Scientist: The target is a DUF2384 domain-containing protein, with this sequence: MNAILNHDYATQFLEDLREPGAAYFSPSAFSSILHISAQRLAELAKVHRTTTTRSPDAEKLQDFLRGAATILAIAVELSGGDRQRAVFWFRNVPLLELDGRTAEQLVADGAAEGVRDYLINLSAGATG

The starting minibinder is: EEYYERTARFFRSMSPEERRAFWEFVAENLDKFSGFFDEGDFTYEQRLALWKEIYAEFKAAQAA

Predicted complex (target, then binder):
Amino acid sequence: MNAILNHDYATQFLEDLREPGAAYFSPSAFSSILHISAQRLAELAKVHRTTTTRSPDAEKLQDFLRGAATILAIAVELSGGDRQRAVFWFRNVPLLELDGRTAEQLVADGAAEGVRDYLINLSAGATG
Amino acid sequence: EEYYERTARFFRSMSPEERRAFWEFVAENLDKFSGFFDEGDFTYEQRLALWKEIYAEFKAAQAA
Repeated sequence: MNAILNHDYATQFLEDLREPGAAYFSPSAFSSILHISAQRLAELAKVHRTTTTRSPDAEKLQDFLRGAATILAIAVELSGGDRQRAVFWFRNVPLLELDGRTAEQLVADGAAEGVRDYLINLSAGATG
Repeated sequence: EEYYERTARFFRSMSPEERRAFWEFVAENLDKFSGFFDEGDFTYEQRLALWKEIYAEFKAAQAA
């Protein structure tokens, strides 16, 4: 497993998260796949609770969704397509090299690029 | 902020070998443990407490 982006798993994962017929990510699809409420999603994205339904394409919300989707897609590829494992990791597994924070919290804090680089370097340098 | 440090300290207290076995145990029981975290409202302190409960299950499974 040397490719960080396998087009089959990551592409299908990202497409399932897009709003049908739109170029932006669906907040409701994210809430569903992450097993979180719309309110929790709004908290992570630092927007008002109603933004996820009233303005799903809002830039600040989409910034979070894009960052999360990028990290999750890599995690799905690294798990061999296992979405449940990737989501569990994203939400719950503390990253010791990143001071015990989860990927979810890092993305919420604007550090998605750091998590992405971490995963890319991990997969490029070792299988485990 | 302090909770991240406590969480990291908890996991660092395991040897690399024990931590690897722990993560394998979690992966083998992922459906169960995903349910523990799915409520979505946990503080970081509550999340660490859940990890300690899962660790206790891991240790109990090793003893059996």

Colleague: Every structure and binding outcome here is computed rather than measured.

Scientist: Binder Y4, in helix 1, lies against target G100, R101 and Q105. Does Y4W weaken the interaction?

Colleague: No, the predicted interaction is essentially unaffected. The tryptophan only grazes target D99 and R101, so the larger ring seems to add nothing. The starting design remains the parent.

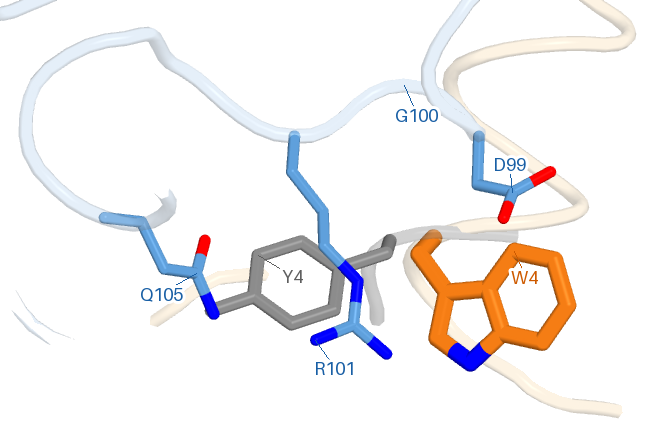
Y4W, with the old side chain in gray, the new one in orange, and target D99, G100, R101 and Q105 in blue. These views use one predicted model apiece and draw its polar contacts as dashes; the text counts only contacts that most of the models share.

Scientist: Y4F changes that same tyrosine and comes with D38S, where the aspartate touches target H35 and forms a salt bridge with target R91. This variant and the parent bind about equally: true or false?

Colleague: False; it is predicted to bind worse. F4 keeps only target R101, while S38 loses the salt bridge and scarcely reaches H35. Serine may be too short, though either substitution could be responsible.

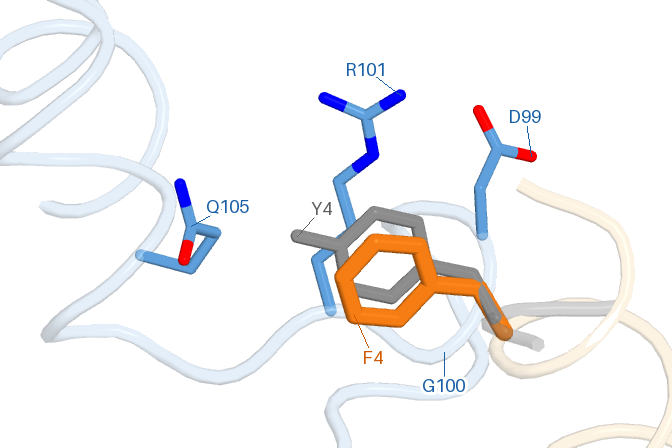
Y4F beside target D99, G100, R101 and Q105.

Scientist: Binder A27 has no stable contact, while R47 hydrogen-bonds to target N92 and sits near the like charge of target R91. Would you expect A27G with R47K to loosen the hold?

Colleague: No, the modelled hold tightens, and this variant becomes the parent. G27 brushes target R85. K47, still near R91's charge, keeps the N92 bond and adds one to the R91 backbone, and binder W51 gains contact with target V93. Lysine may fit this site better, but its effect isn't isolated.

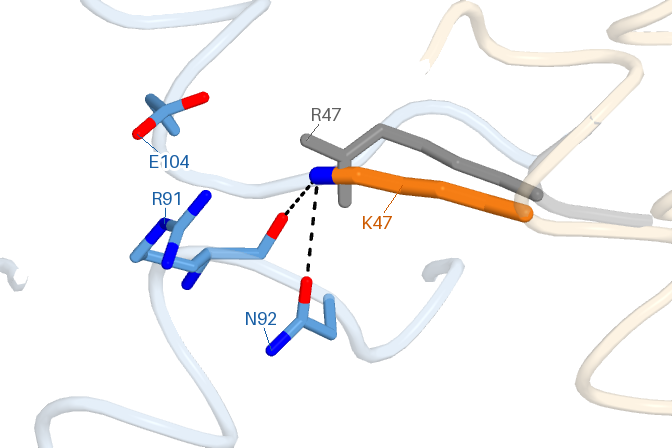
R47K near target R91, N92 and E104.

Scientist: What affinity change is expected for F37H with K47S? Binder F37 rests on target F88 and N92, and K47 makes the bonds you just described.

Colleague: A large predicted decrease. No reliable bound arrangement emerges, so there are no new contacts to interpret. Losing a hydrophobic ring and the lysine's reach together may remove too much support around target N92.

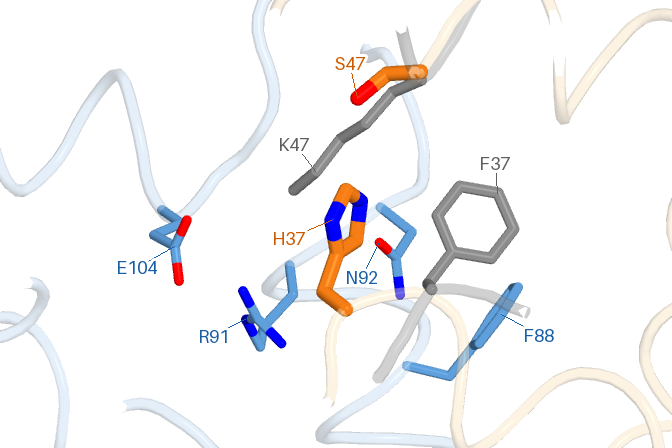
F37H and K47S with target F88, R91, N92 and E104.

Scientist: In helix 2, binder V26 touches target F88, and L30 touches target Q84, R85 and F88. Is the variant with V26I and L30P a poorer binder than the parent?

Colleague: Yes, a poorer one in the predictions. I26 still meets F88, but P30 makes no lasting contact. Binder D31 and S34 lose hydrogen bonds to Q84, and S34 also leaves F88. Proline lacks a backbone amide hydrogen and probably distorts this stretch of helix.

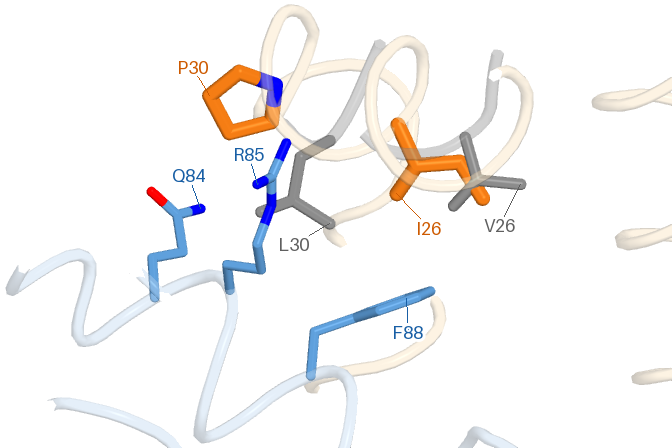
L30P and V26I facing target Q84, R85 and F88.

Scientist: Binder G40, in a loop, grazes target R91, while K47 bonds to the R91 backbone and to N92. Does G40A with K47E weaken the interaction?

Colleague: Yes, the computed interaction is far weaker. Neither new residue holds a contact, and binder S34 loses its bond to target Q84 while W51 leaves target V93. A negative charge might look attractive near R91, but glutamate cannot donate a hydrogen bond to a backbone carbonyl, which may matter more.

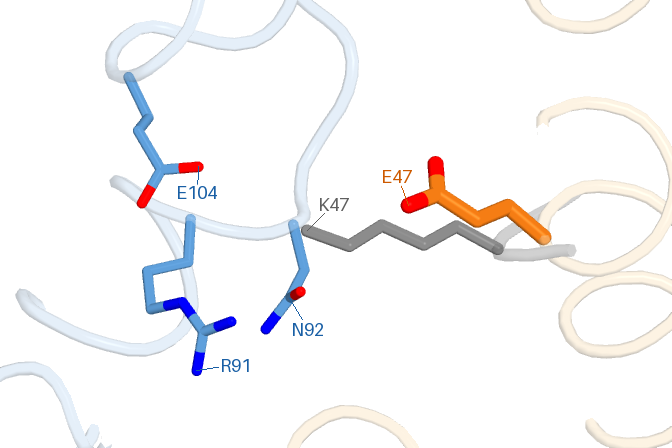
K47E near target R91, N92 and E104.

Scientist: Binder S34 hydrogen-bonds to target Q84 and touches F88, and binder F37 covers F88 and N92. True or false: the variant with S34N and F37M binds about as well as the parent?

Colleague: False; its predicted binding is worse. N34 touches Q84 and F88 without the hydrogen bond, and M37 keeps the phenylalanine's partners. Binder Y4 and Y44 even gain bonds to target Q105. The cost may lie in the lost Q84 bond or in replacing a flat ring with a flexible chain.

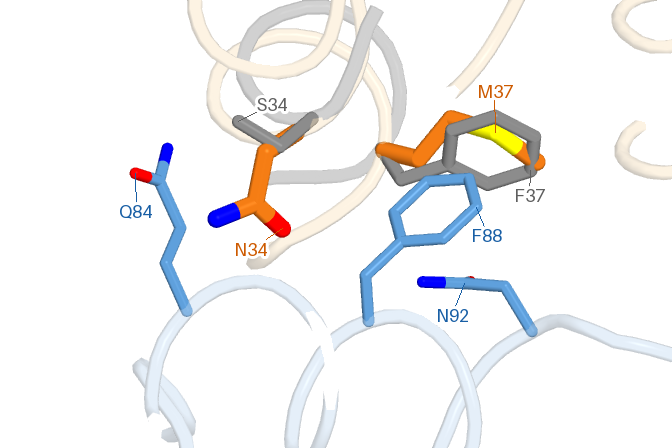
F37M and S34N with target Q84, F88 and N92.

Scientist: Would you expect F37I alone, at that same contact with target F88 and N92, to loosen the hold?

Colleague: Yes, it loosens in the model. I37 reaches F88 but not N92. Binder S34 again loses its bond to target Q84, and W51 its contact with target V93. Hydrophobicity alone seems insufficient here; the ring's shape and reach probably count.

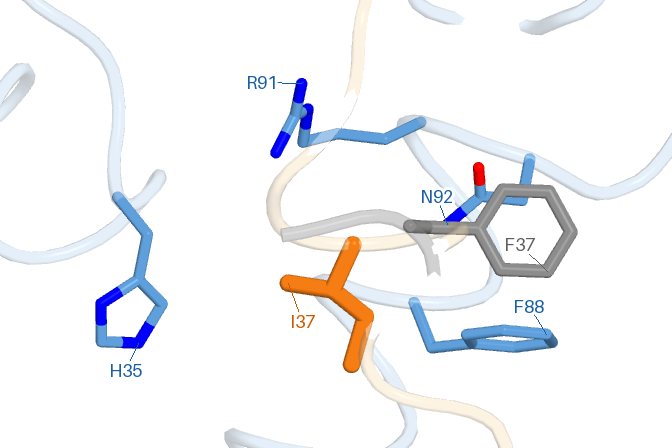
F37I among target H35, F88, R91 and N92.

Scientist: Binder L30 sits against target Q84, R85 and F88. What is the expected affinity change for L30M?

Colleague: None to speak of is predicted, so the parent keeps its leucine. M30 retains R85 and F88 but not Q84, and binder Y4 picks up target Q105. Another helix-friendly hydrophobic side chain apparently does much the same job.

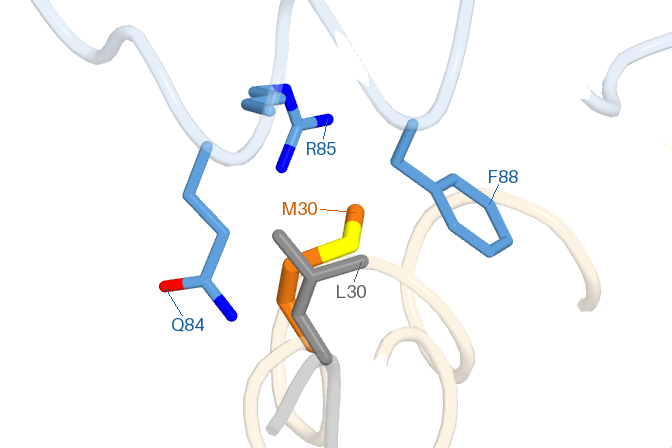
L30M facing target Q84, R85 and F88.

Scientist: Binder W23 lies on target V93 and P94, and F37 on target F88 and N92. Does combining W23M and F37E give a poorer binder?

Colleague: Yes, a poorer binder is predicted. M23 keeps only V93. E37 touches F88 and hydrogen-bonds to N92, and binder F36 now meets both. Binder Y4 gains a bond to target Q105, but S34 loses target Q84 and F88. The new contacts probably fail to replace the aromatic packing.

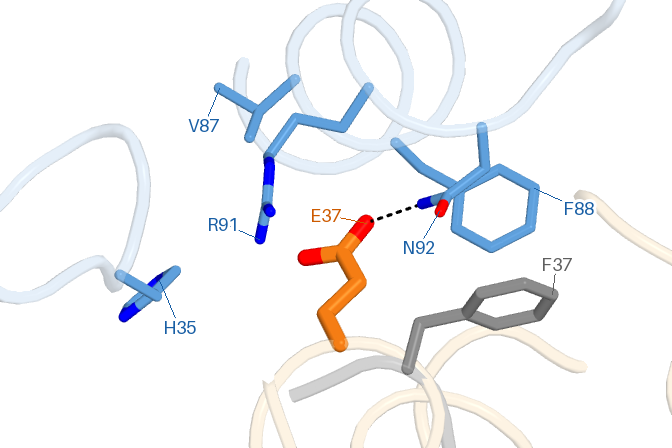
F37E among target H35, V87, F88, R91 and N92.

Scientist: Binder G27 skims target R85, and Y44 rests on target T102 and bonds to its backbone. Does G27V with Y44K weaken the interaction?

Colleague: Yes, it weakens the predicted interaction. V27 makes fuller contact with R85, but K44 loses T102 and only brushes target Q105. Lysine may be unwelcome near target R101, or the branched valine may suit helix 2 poorly; this variant cannot separate them.

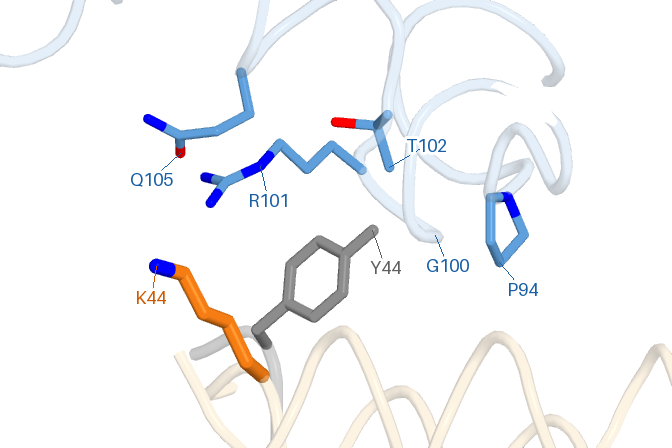
Y44K with target P94, G100, R101, T102 and Q105.

Scientist: In this parent, Y4 touches target R101, while R12 lies against target L96 and bonds to its backbone. True or false: Y4R with R12Y leaves binding about equal?

Colleague: False; computed binding is worse. Y12 preserves the L96 contacts. R4 bonds to the target's D99 backbone and touches G100 and R101, and binder D41 gains a salt bridge with target R91. However, R4 puts a positive charge beside R101, and that repulsion may outweigh the gains. R12Y could also contribute.

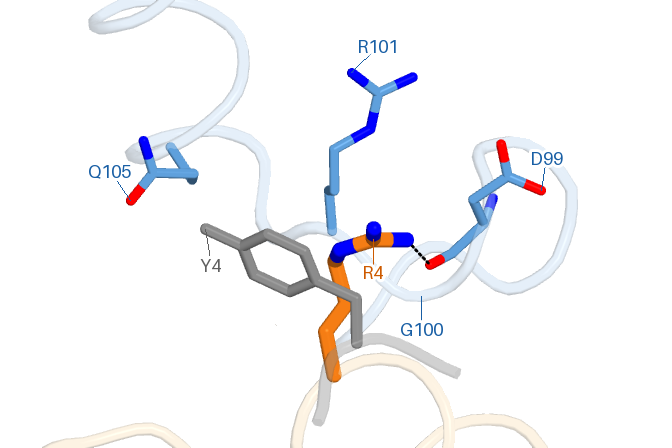
Y4R beside target D99, G100, R101 and Q105.

Scientist: Binder D41, in a loop, only just reaches target R40. Would you expect D41P to loosen the hold?

Colleague: No, the modelled hold is about the same, and the parent stays. P41 has no persistent contact, and binder Y4 picks up target Q105. The aspartate seems to contribute little, and a loop can often accommodate proline.

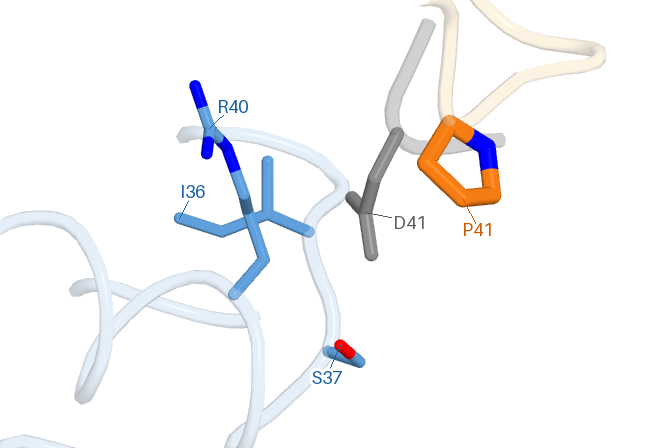
D41P near target I36, S37 and R40.

Scientist: Binder A21 makes no stable contact, and D38 touches target H35 and pairs with the charge of target R91. What affinity change is expected for A21K with D38N?

Colleague: A predicted increase, making this the new parent. K21 stays off the target, while N38 keeps H35 and replaces the salt bridge with a hydrogen bond to R91. Binder S34 loses its bond to target Q84 and its packing against F88. Position 38 apparently needs no negative charge, although the contacts don't show which substitution brings the gain.

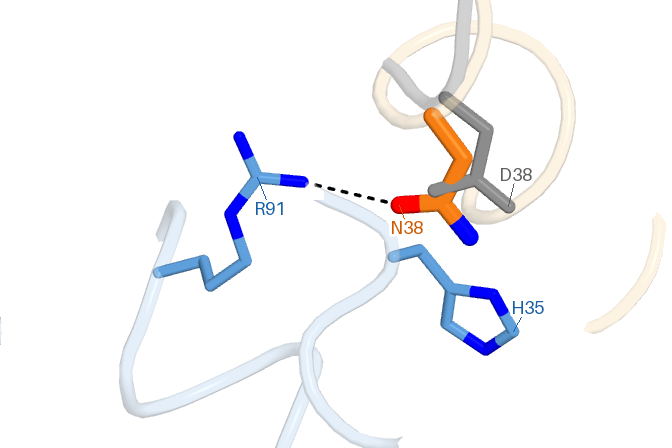
D38N with target H35 and R91.

Scientist: Binder S34 now only grazes target Q84 and F88, and K47 still bonds to target N92 and the R91 backbone. Is the variant with S34V and K47R a poorer binder?

Colleague: Yes, it is predicted to be far poorer. V34 settles against F88, but R47 keeps only the N92 bond. Binder N38 loses target H35, and W51 loses a bond to the target's N92 backbone. This fits a preference for lysine at 47, though valine may share the blame.

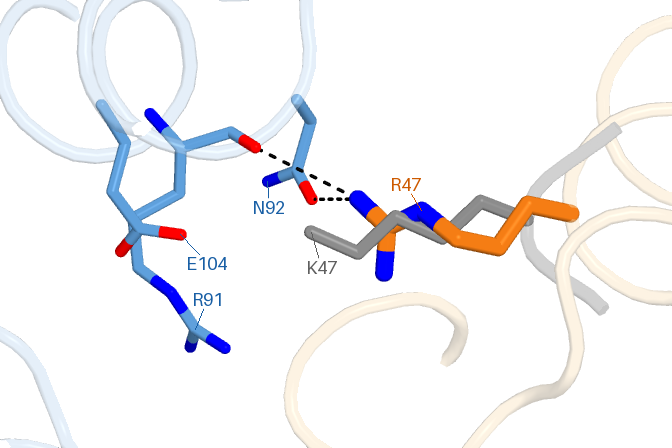
K47R near target R91, N92 and E104.

Scientist: Binder Y3, near the start of helix 1, has no lasting target contact. Does Y3P weaken the interaction?

Colleague: No, the predicted interaction tightens, and Y3P joins the parent. P3 makes no steady contact either, but binder Y4, W23 and S34 gain packing against target D99, P94 and F88, respectively, while W51 loses its bond to the target's N92 backbone. Proline is often tolerated in a helix's first turn and may adjust how this one sits, so the benefit is probably indirect.

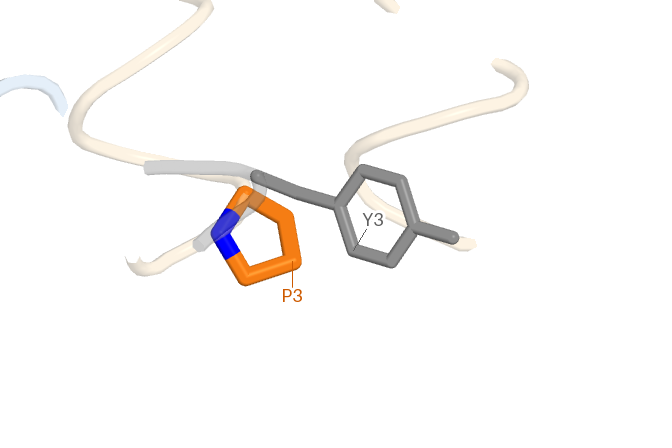
Y3P, with no target residue close enough to be drawn.

Scientist: Binder Y44 now lies against target R101, T102 and Q105, bonding to both the backbone and side chain of T102. True or false: the Y44D variant and the parent bind about equally?

Colleague: True, about equally in the predictions, so the parent keeps Y44. D44 trades those contacts for a hydrogen bond to Q105, and binder W51 regains its bond to the target's N92 backbone. These may compensate, suggesting that the ring is dispensable.

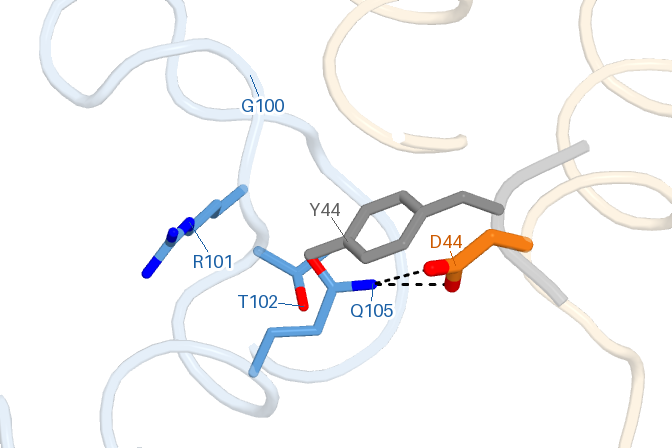
Y44D beside target G100, R101, T102 and Q105.

Scientist: Which design comes out best overall?

Colleague: The one carrying Y3P, A21K, A27G, D38N and R47K. It is predicted to bind far better than the starting design, with a confidently modelled interface. Its sequence is: EEPYERTARFFRSMSPEERRKFWEFVGENLDKFSGFFNEGDFTYEQKLALWKEIYAEFKAAQAA

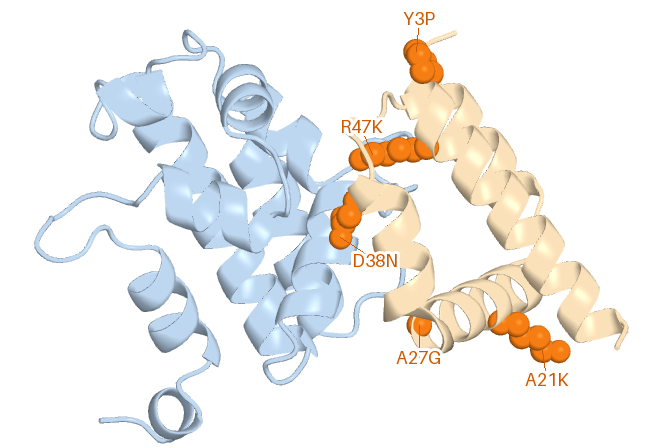
The final complex, with the target in pale blue, the binder in pale orange and the side chains that differ from the start as orange spheres.

Scientist: What does this target want from a binder?

Colleague: The predictions favor hydrophobic cover over target F88 and the target loop containing V93, P94 and L96. Binder V26, L30, F37 and W51 surround F88, while T7, F11, R19, W23 and W51 meet the loop and R12 bonds to its backbone. Position 37 does best with phenylalanine among the residues tried, and position 30 accepts leucine or methionine.

Around target H35, R91 and N92, they favor hydrogen-bond donors: lysine at binder position 47 and asparagine at 38, though both preferences rest on paired substitutions. Near target R101 there is more freedom, with tyrosine or tryptophan at binder position 4 and tyrosine or aspartate at 44.

They argue against giving up F37 and, less certainly because other substitutions come along, against replacing K47 or W23, shortening position 38 to serine, or placing positive charge at 4 or 44. Proline depends on location: it is favored at the start of helix 1, neutral in the loop at 41, and best avoided within helix 2 at 30.